# An antibody Fv against a helical face of octopus profilin

The binder covered a mostly helical patch of octopus profilin, bordered by loops and strands, where exposed hydrophobic side chains lay among charged ones.

Target sequence: MENPLMILQEILMKTQHVQQAAIVDARSNMVKASSIGFTLDYEALANFQFAFKNPMLIRERGLEYNKMLYTVVRAEPDVVYAKLDKRGIVLVKTNTFIVVATYIEGMYPSVCVEAVERLADYLKFKNK

Starting antibody Fv: VH: DVQLVESGGGLVQPGGSRKLSCAASGFTFDNYGMHWVRQAPEMGLEWVAYIHRDEGDKYYGDTVKGRFTISRDNPKNTLFLQMTSLRSEDTAMYYCARINLFHKGKPVKESYWGQGTSVTVSS VL: NIMLTQSPSSLAVSAGERVTMSCKSTQSVFDSQYKVNLLAWYQQKPGQSPKLLIYWASTRESGVPDRFTGSGSGTDFTLTINSVQPEDLAVYYCHQFLYYITFGGGTKLEIK

Folding the sequences together gives this model.
């Protein structure tokens, strides 16, 4: 990935339906790019990895993020969508990266989801 | 009282297809995910498939992926298992089950099983 | 995929004896959010559907006699029957719910 911050800005942040976003190395959990003020601590990244490994469980249990329990509305080994009231989290895993995006009240969840999937498709096209 | 009644089993030739049904009663069906579990003669239990309460997500055991499809008709309180490309190793008693460790994000413990319907794959 | 290996595959004991059986998983079945092991024990008597005995590794289901005790954590789990009764003749299965669902191969208990 040659310019992860630019890709994050052009594909995700320009939609104005993504509150915060990050591109994370799928093996090391190293944050490659992040929107301003988006802090992903060790616990959050560990919970995201757990969700990808245990999609059937997470679909029923929910996903904890920032000490709140989000309701999971879709879970697969490489895709997790979760929501809590009018906010949500979108996680998509490629071979080498995890794309994380959030949305809040006033943003359209479908636009956020579509943007994350486009970014993930771009990365997969680049064999990433 | 929770009741799960399987039907649709019987004798099938190799390569054939069969659709199993499970009629559910005694609970609000569309609030729960549902399972199929099978047991070959003189063998242990093998999980087959799970479907979320609204058909949003479906999950399959490795031995049946691509050949079996789980589905449900929530208005009719019915769970289904469509089996195709059947093999002799699919011969088993098929159980419909509601197995819950969580409900709405809270821990629960519930396990309800039907009596099973037998499928025999033989020439 | 998490595999569960049960041992022994079968055993026979006299009524009143203590029985211990093992279930080992290839990966931890511990859920860090709720701090519980997502492992259960089922009893299947001849001709019957499986019946839940123990959940979360060590919690007895309502109505299960206190002679049944589950223990262990992580990858190593044990079901113990203190003073086996004739009605305990069954196959016992462990089962995990962390990554999909898998069952162990079972331990068949016979009474001499």
């Amino acid at each position: 990935m040659e310019n992860p911050l630019m890709i994050l800005q052009e594909i995700l942040m320009k939609t104005q339906h993504v509150q915060q976003a990050a591109i994370v190395d799928a093996r090391s959990n190293m944050v490659k790019a992040s929107s301003i003020g988006f802090t992903l601590d060790y616990e959050a990244l560990a919970n995201f990895q757990f969700a990808f490994k245990n999609p059937m469980l997470i679909r029923e249990r929910g996903l904890e993020y920032n000490k709140m329990l989000y309701t999971v509305v879709r879970a697969e080994p490489d895709v997790v969508y979760a929501k809590l009231d009018k906010r949500g989290i979108v996680l998509v895993k490629t071979n080498t990266f995890i794309v994380v995006a959030t949305y809040i009240e006033g943003m359209y969840p479908s636009v956020c989801v579509e943007a994350v999937e486009r970014l993930a498709d771009y990365l997969k096209f680049k064999n990433k | 009282d929770v009741q799960l009644v399987e039907s649709g089993g019987g004798l099938v030739q190799p390569g054939g297809s069969r659709k199993l049904s499970c009629a559910a009663s005694g609970f609000t069906f569309d609030n729960y995910g549902m399972h199929w579990v099978r047991q070959a003669p003189e063998m242990g239990l093998e999980w087959v498939a799970y479907i979320h309460r609204d058909e949003g997500d479906k999950y399959y055991g490795d031995t049946v992926k691509g050949r079996f499809t789980i589905s449900r008709d929530n208005p009719k309180n019915t769970l289904f298992l469509q089996m195709t490309s059947l093999r002799s190793e699919d011969t088993a008693m098929y159980y419909c089950a509601r197995i819950n460790l969580f409900h709405k994000g809270k821990p629960v413990k519930e396990s309800y099983w039907g009596q099973g319907t037998s499928v025999t794959v033989s020439s | 995929n998490i595999m569960l290996t049960q041992s022994p595959s079968s055993l026979a004991v006299s009524a009143g004896e203590r029985v211990t059986m093992s279930c080992k998983s290839t990966q931890s079945v511990f859920d860090s959010q709720y701090k519980v092991n997502l492992l259960a024990w089922y009893q299947q008597k001849p001709g019957q559907s499986p019946k839940l005995l123990i959940y979360w590794a060590s919690t007895r289901e309502s109505g299960v006699p206190d002679r049944f005790t589950g223990s262990g954590s992580g990858t190593d789990f044990t079901l113990t029957i203190n003073s086996v009764q004739p009605e305990d003749l069954a196959v016992y299965y462990c089962h995990q719910f962390l990554y999909y669902i898998t069952f162990g191969g079972g331990t068949k208990l016979e009474i001499k």

All structures and binding effects were predicted by computation, and none was measured. Binder residues are marked HC (heavy chain) or LC (light chain), unmarked residues belong to the target, and numbering is sequential along each chain. Each design was made from the running best, initially the starting Fv, and compared with it.

## The surface from Leu57 to Arg61

The LC Asp31Asn variant was predicted to bind far less tightly than the running best. In CDR-L1, the aspartate had rested against Arg61 and formed a salt bridge with it. The variant could not be placed on the target with confidence. Because asparagine is similar in size but neutral, the missing charge was the likely cause.

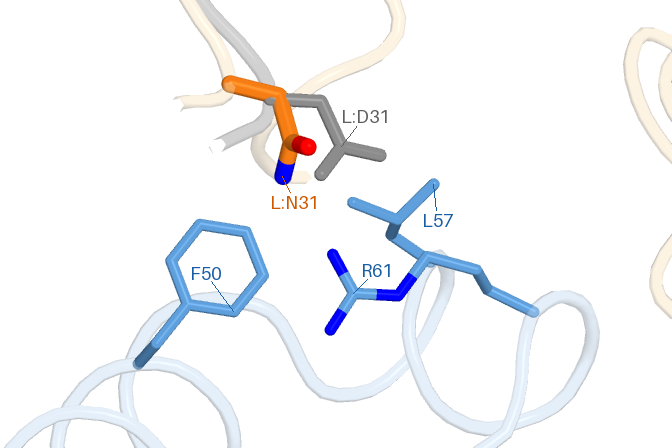
LC Asp31Asn overlaid on the earlier pose near Phe50, Leu57 and Arg61, with the old side chain gray, the new one orange and target residues blue. Throughout, dashed lines are the polar contacts of just the one model drawn; a bond that most other predictions lack is treated as absent in the text.

After HC Gly56Trp, the computed affinity was much lower. This CDR-H2 glycine had only grazed Arg59, and the tryptophan variant gave no reliable pose. The indole may have crowded the site, or the loop may have needed a backbone conformation that glycine adopts easily.

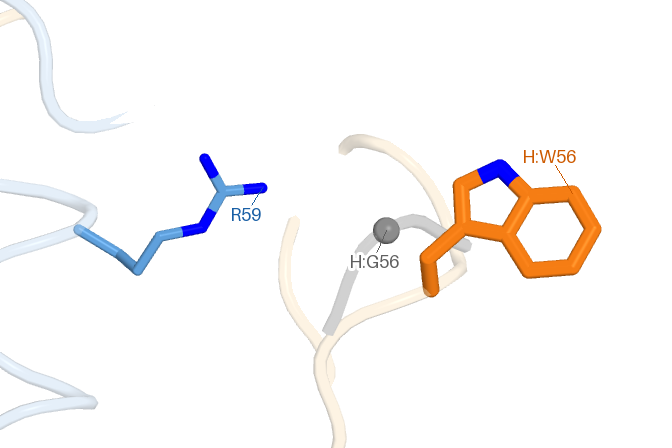
HC Gly56Trp beside Arg59.

The HC Phe102Leu change severely hurt predicted binding. The CDR-H3 ring had lain against Leu57 and Arg61, whereas leucine left the binding arrangement uncertain. Hydrophobicity alone seemed insufficient, perhaps because a smaller, branched side chain could not cover both residues.

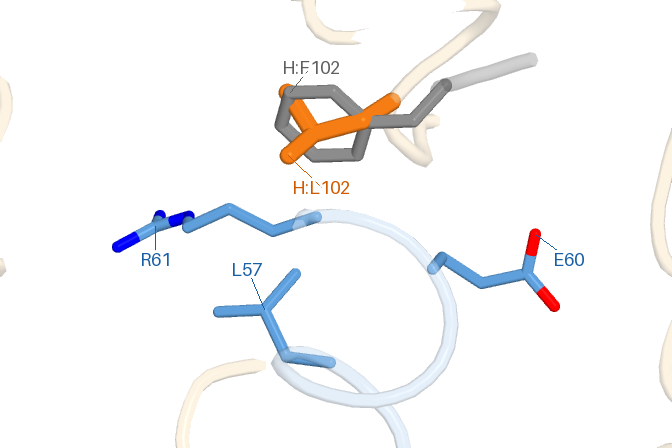
HC Phe102Leu with Leu57, Glu60 and Arg61.

LC Leu38Arg was expected to lower affinity sharply. The CDR-L1 leucine had made a hydrophobic contact with Leu57, and no dependable complex emerged with arginine. A positive charge probably suited neither that nonpolar partner nor the nearby Arg61.

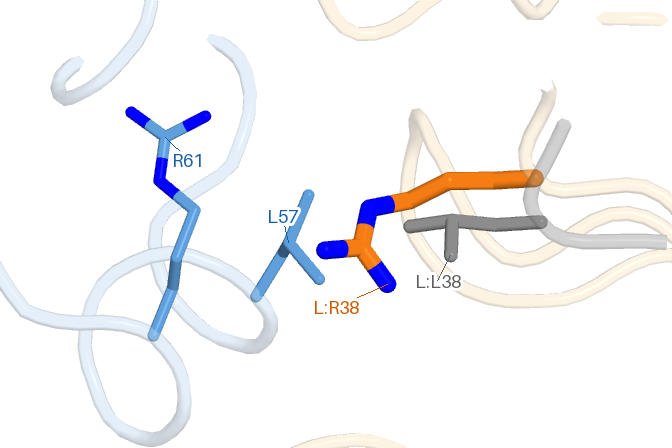
LC Leu38Arg with Leu57 and Arg61.

The HC Phe102Arg variant was modelled as binding much more weakly than the running best. The ring's contacts with Leu57 and Arg61 gave way to an unresolved pose. As with leucine, loss of the aromatic face was a plausible cause, possibly compounded here by repulsion from Arg61.

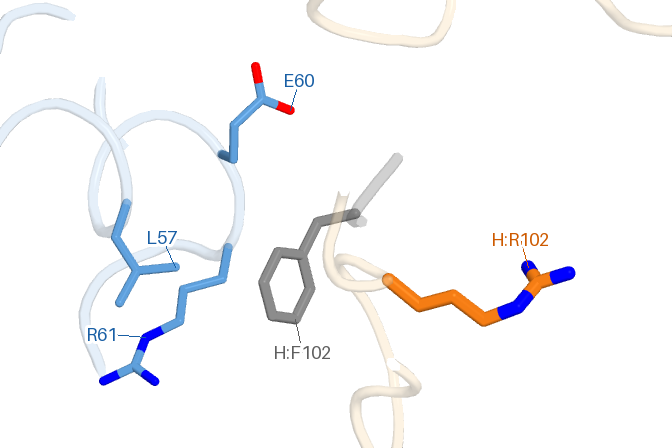
HC Phe102Arg with Leu57, Glu60 and Arg61.

## The Lys53 edge and the heavy-chain loops

After LC Tyr99Glu, the predicted affinity was higher, and this design became the running best. The CDR-L3 tyrosine had leaned on Lys53, Asn54 and Pro55, while glutamate only brushed the first two. No salt bridge with Lys53 appeared, so the contacts did not explain the gain, although they suggested that the ring was dispensable.

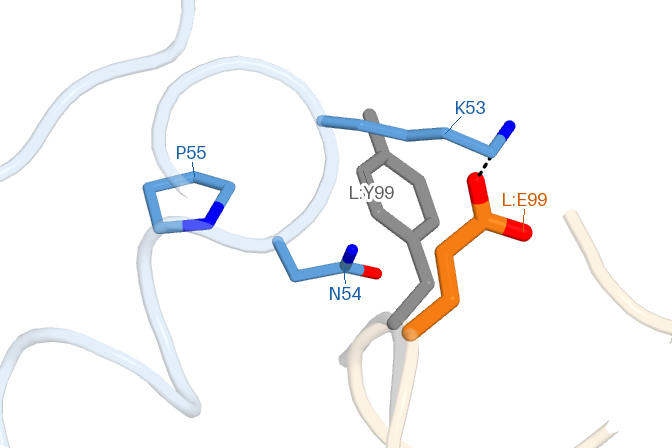
LC Tyr99Glu with Lys53, Asn54 and Pro55.

The HC Tyr59Phe change was strongly detrimental to computed binding. Both rings sat against Pro55 and Met56 from CDR-H2, but only tyrosine could hydrogen-bond to the backbone of Ala75. The bond from HC His52 to Glu60 also disappeared. The hydroxyl therefore seemed to anchor this loop against the target.

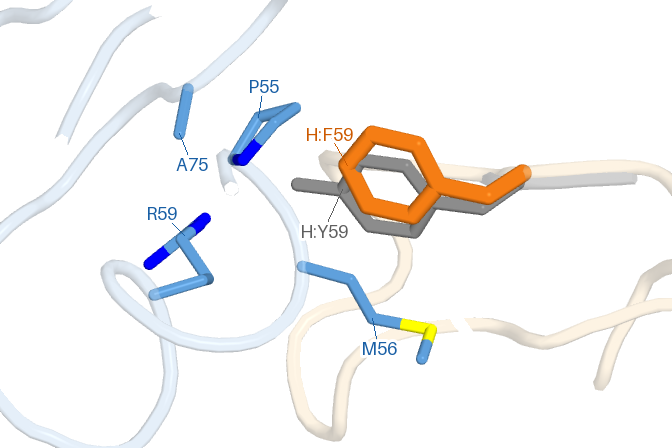
HC Tyr59Phe with Pro55, Met56, Arg59 and Ala75.

HC Gly105Pro was expected to reduce affinity greatly. In the running best, this CDR-H3 glycine had shared a backbone-to-backbone hydrogen bond with Glu60, whereas proline made no lasting contact with the target. Proline lacks an amide hydrogen and restricts the backbone, either of which could have disturbed the loop.

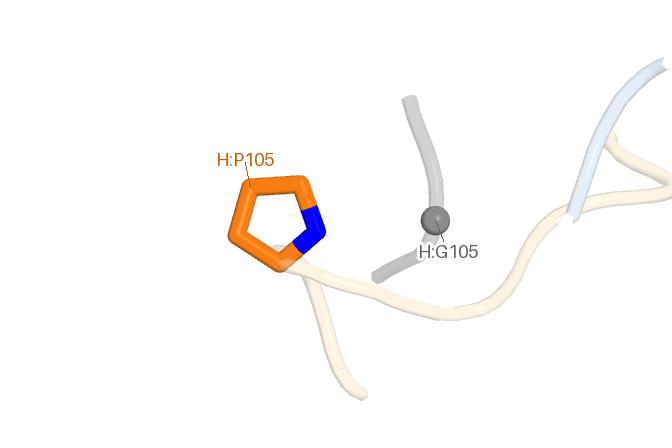
HC Gly105Pro, with the old binder overlaid on the new pose and no target residue close enough to be drawn.

The HC Asp57Trp variant was predicted to hold the target far less tightly than the running best. Despite lying near the like-charged Glu76, the CDR-H2 aspartate had contacted Arg59 and Arg74, formed a salt bridge with Arg59 and hydrogen-bonded to the Ala75 backbone. Tryptophan yielded no trustworthy pose, consistent with a site that needed a small acidic group.

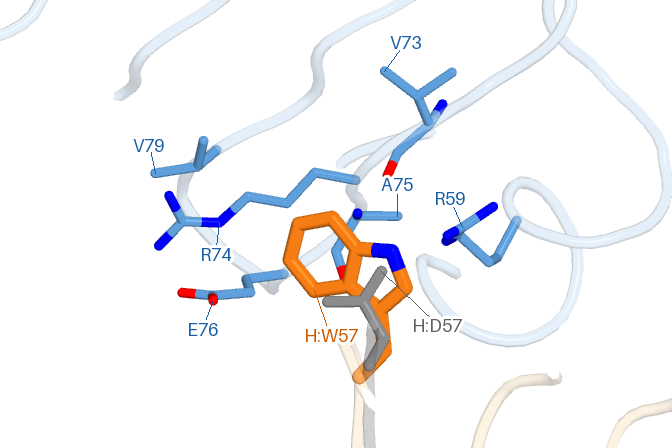
HC Asp57Trp overlaid on the earlier pose, with Arg59, Val73, Arg74, Ala75, Glu76 and Val79.

## CDR-L3 beside Asn54 and Leu57

After LC Glu99Pro, the computed affinity was about the same, and the running best kept its glutamate. Proline likewise skimmed Lys53 and Asn54, and also Met56. Elsewhere, HC Arg53 gained a salt bridge with Glu60, and LC Gln33 gained hydrogen bonds to Asn47 and the Glu64 backbone. In exchange, the contacts of HC Trp47 with Met56 and HC Tyr50 with Glu60 were lost, as was the bond from HC Asp57 to Ala75. The tie suggested that a negative charge was not essential at LC position 99.

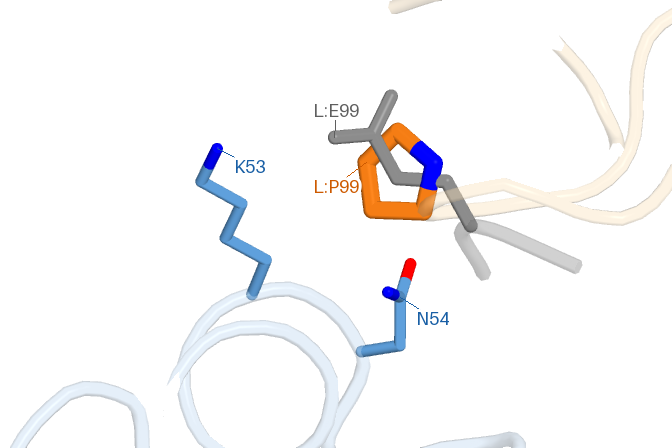
LC Glu99Pro with Lys53 and Asn54.

The LC Phe97Ala change helped predicted binding and joined LC Tyr99Glu in the running best. The phenylalanine had contacted Met56 in the starting Fv but by now only grazed Leu57, as did alanine. The backbone bond between HC Gly105 and Glu60 was lost, so the contacts offered no explanation for the improvement. That bond was evidently not indispensable, which made loop distortion the likelier problem with proline at HC position 105.

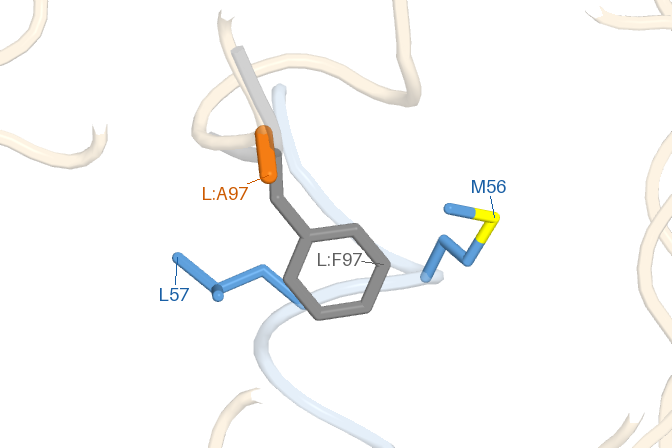
LC Phe97Ala with Met56 and Leu57.

## CDR-H2 along Arg59 and Ala75

HC Asp57Arg was expected to weaken affinity drastically. Arginine still touched Arg59, but placed a like charge where the salt bridge had been, and the Arg74 contact and Ala75 bond were gone. HC Trp47 lost its contact with Met56, HC Tyr50 its packing against Glu60, and HC His52 its bond to Arg59. New interactions of HC Arg53 with Glu60, LC Asp31 with Phe50 and LC Gln33 with Asn47 did not compensate. Both replacements thus pointed to a need for the carboxylate.

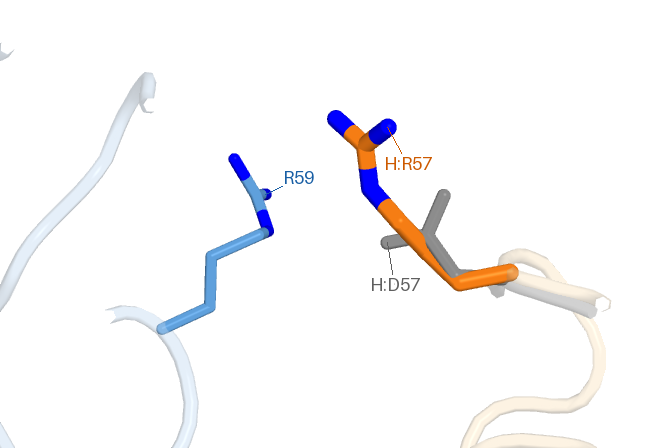
HC Asp57Arg beside Arg59, with the old binder overlaid on the new pose.

The HC Tyr59Trp variant was computed to bind much less tightly than the running best. Tryptophan retained Met56 and reached Arg59, but gave up the Pro55 contact and the hydrogen bond to Ala75. Phenylalanine had also lacked that bond, suggesting that an aromatic ring was inadequate without the tyrosine hydroxyl.

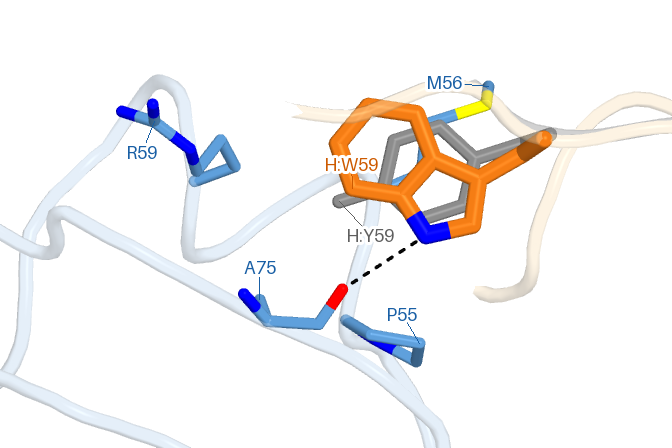
HC Tyr59Trp with Pro55, Met56, Arg59 and Ala75.

## From Leu69 to Met56

After LC Gln33Phe, the modelled affinity was higher, and the mutation was carried forward with LC Tyr99Glu + Phe97Ala. The CDR-L1 glutamine had touched Arg61 and hydrogen-bonded to it. Phenylalanine gave up the bond but spread across Arg61, Glu64 and Leu69, while LC Leu98 gained a contact with Leu57. Covering the leucine and the aliphatic stems of the charged residues probably outweighed the lost polar interaction.

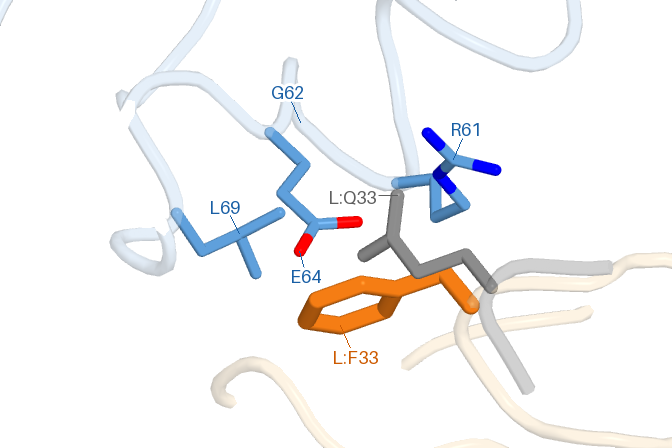
LC Gln33Phe with Arg61, Gly62, Glu64 and Leu69.

The HC Tyr50Leu change badly hurt predicted binding. The CDR-H2 tyrosine had lain against Met56 and Glu60 and hydrogen-bonded to the latter, whereas leucine reached only Met56. HC His52 also lost its bond to Glu60, and LC Leu98 its contact with Leu57. A salt bridge from HC Asp54 to Arg59 and backbone bonds from HC Leu101 and HC Phe102 to Glu60 appeared without offsetting this. The site seemed to need both the reach and the hydroxyl of tyrosine.

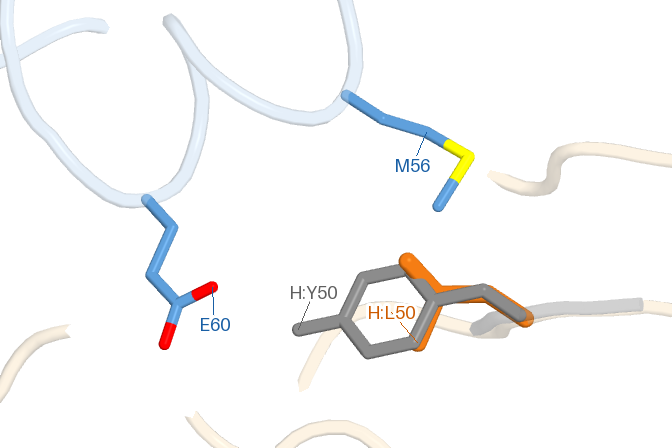
HC Tyr50Leu with Met56 and Glu60.

LC Tyr100Trp was expected to lower affinity substantially. Either ring in CDR-L3 rested on Pro55 and Met56, so the visible losses lay elsewhere: HC Asp57 with Arg74, LC Leu38 with Leu57, and the hydrogen bond from LC Gln27 to Lys53. The larger indole may have nudged the Fv out of its close fit.

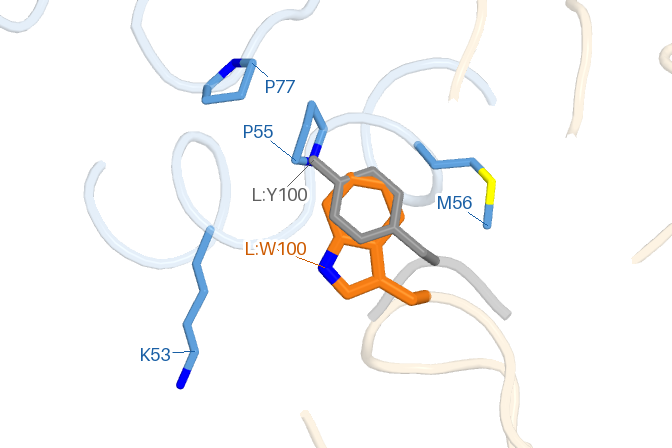
LC Tyr100Trp with Lys53, Pro55, Met56 and Pro77.

The HC Phe102Gln variant was predicted to bind less tightly than the running best. Phenylalanine by now spanned Leu57, Glu60 and Arg61, of which glutamine kept only Arg61. Contacts of HC Asp57 with Arg74 and LC Leu98 with Leu57 also lapsed. The penalty was milder than with leucine or arginine, although those were tested in the starting Fv. All three results were consistent with a preference for a broad aromatic face.

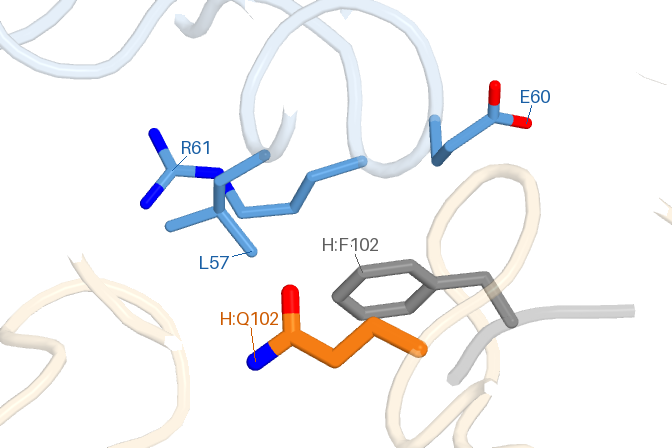
HC Phe102Gln with Leu57, Glu60 and Arg61.

## The complete interface

The best design overall carried LC Gln33Phe + Phe97Ala + Tyr99Glu and an unchanged heavy chain. Its interface was modelled with confidence, and its predicted binding was far better than that of the starting Fv.

Its sequence: VH: DVQLVESGGGLVQPGGSRKLSCAASGFTFDNYGMHWVRQAPEMGLEWVAYIHRDEGDKYYGDTVKGRFTISRDNPKNTLFLQMTSLRSEDTAMYYCARINLFHKGKPVKESYWGQGTSVTVSS VL: NIMLTQSPSSLAVSAGERVTMSCKSTQSVFDSFYKVNLLAWYQQKPGQSPKLLIYWASTRESGVPDRFTGSGSGTDFTLTINSVQPEDLAVYYCHQALEYITFGGGTKLEIK

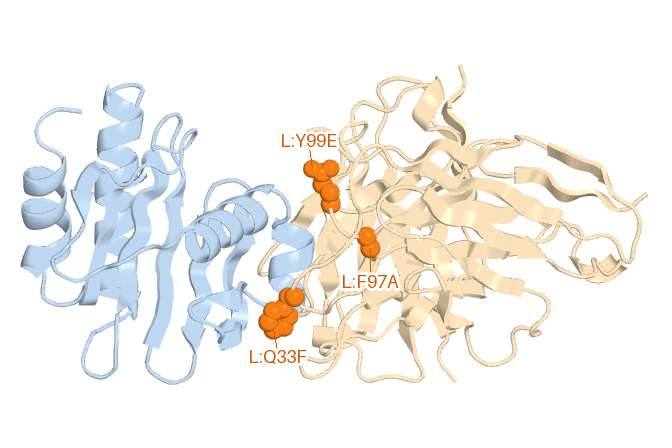
The whole final complex, with the target pale blue, the binder pale orange and side chains that differ from the start as orange spheres.

The predictions favored a snug hydrophobic cover over Pro55, Met56 and Leu57, supplied by HC Trp47, Tyr50, Tyr59 and Phe102 and by LC Leu38, Leu98, Tyr100 and Ile101. Around it they favored precisely placed polar groups: HC Asp57 opposite Arg59, LC Asp31 opposite Arg61, and the hydroxyls of HC Tyr50 and HC Tyr59 directed at Glu60 and the Ala75 backbone. An aromatic ring at LC position 33 usefully extended the cover toward Leu69, whereas LC positions 97 and 99 did better without their original rings.

The predictions disfavored removing either aspartate's charge, introducing arginine near the target's arginines or Leu57, and exchanging HC Phe102 for a nonaromatic residue. They also argued against replacing the glycines at HC positions 56 and 105 with bulky or rigid residues, and against enlarging the well-fitted HC Tyr59 or LC Tyr100 to tryptophan.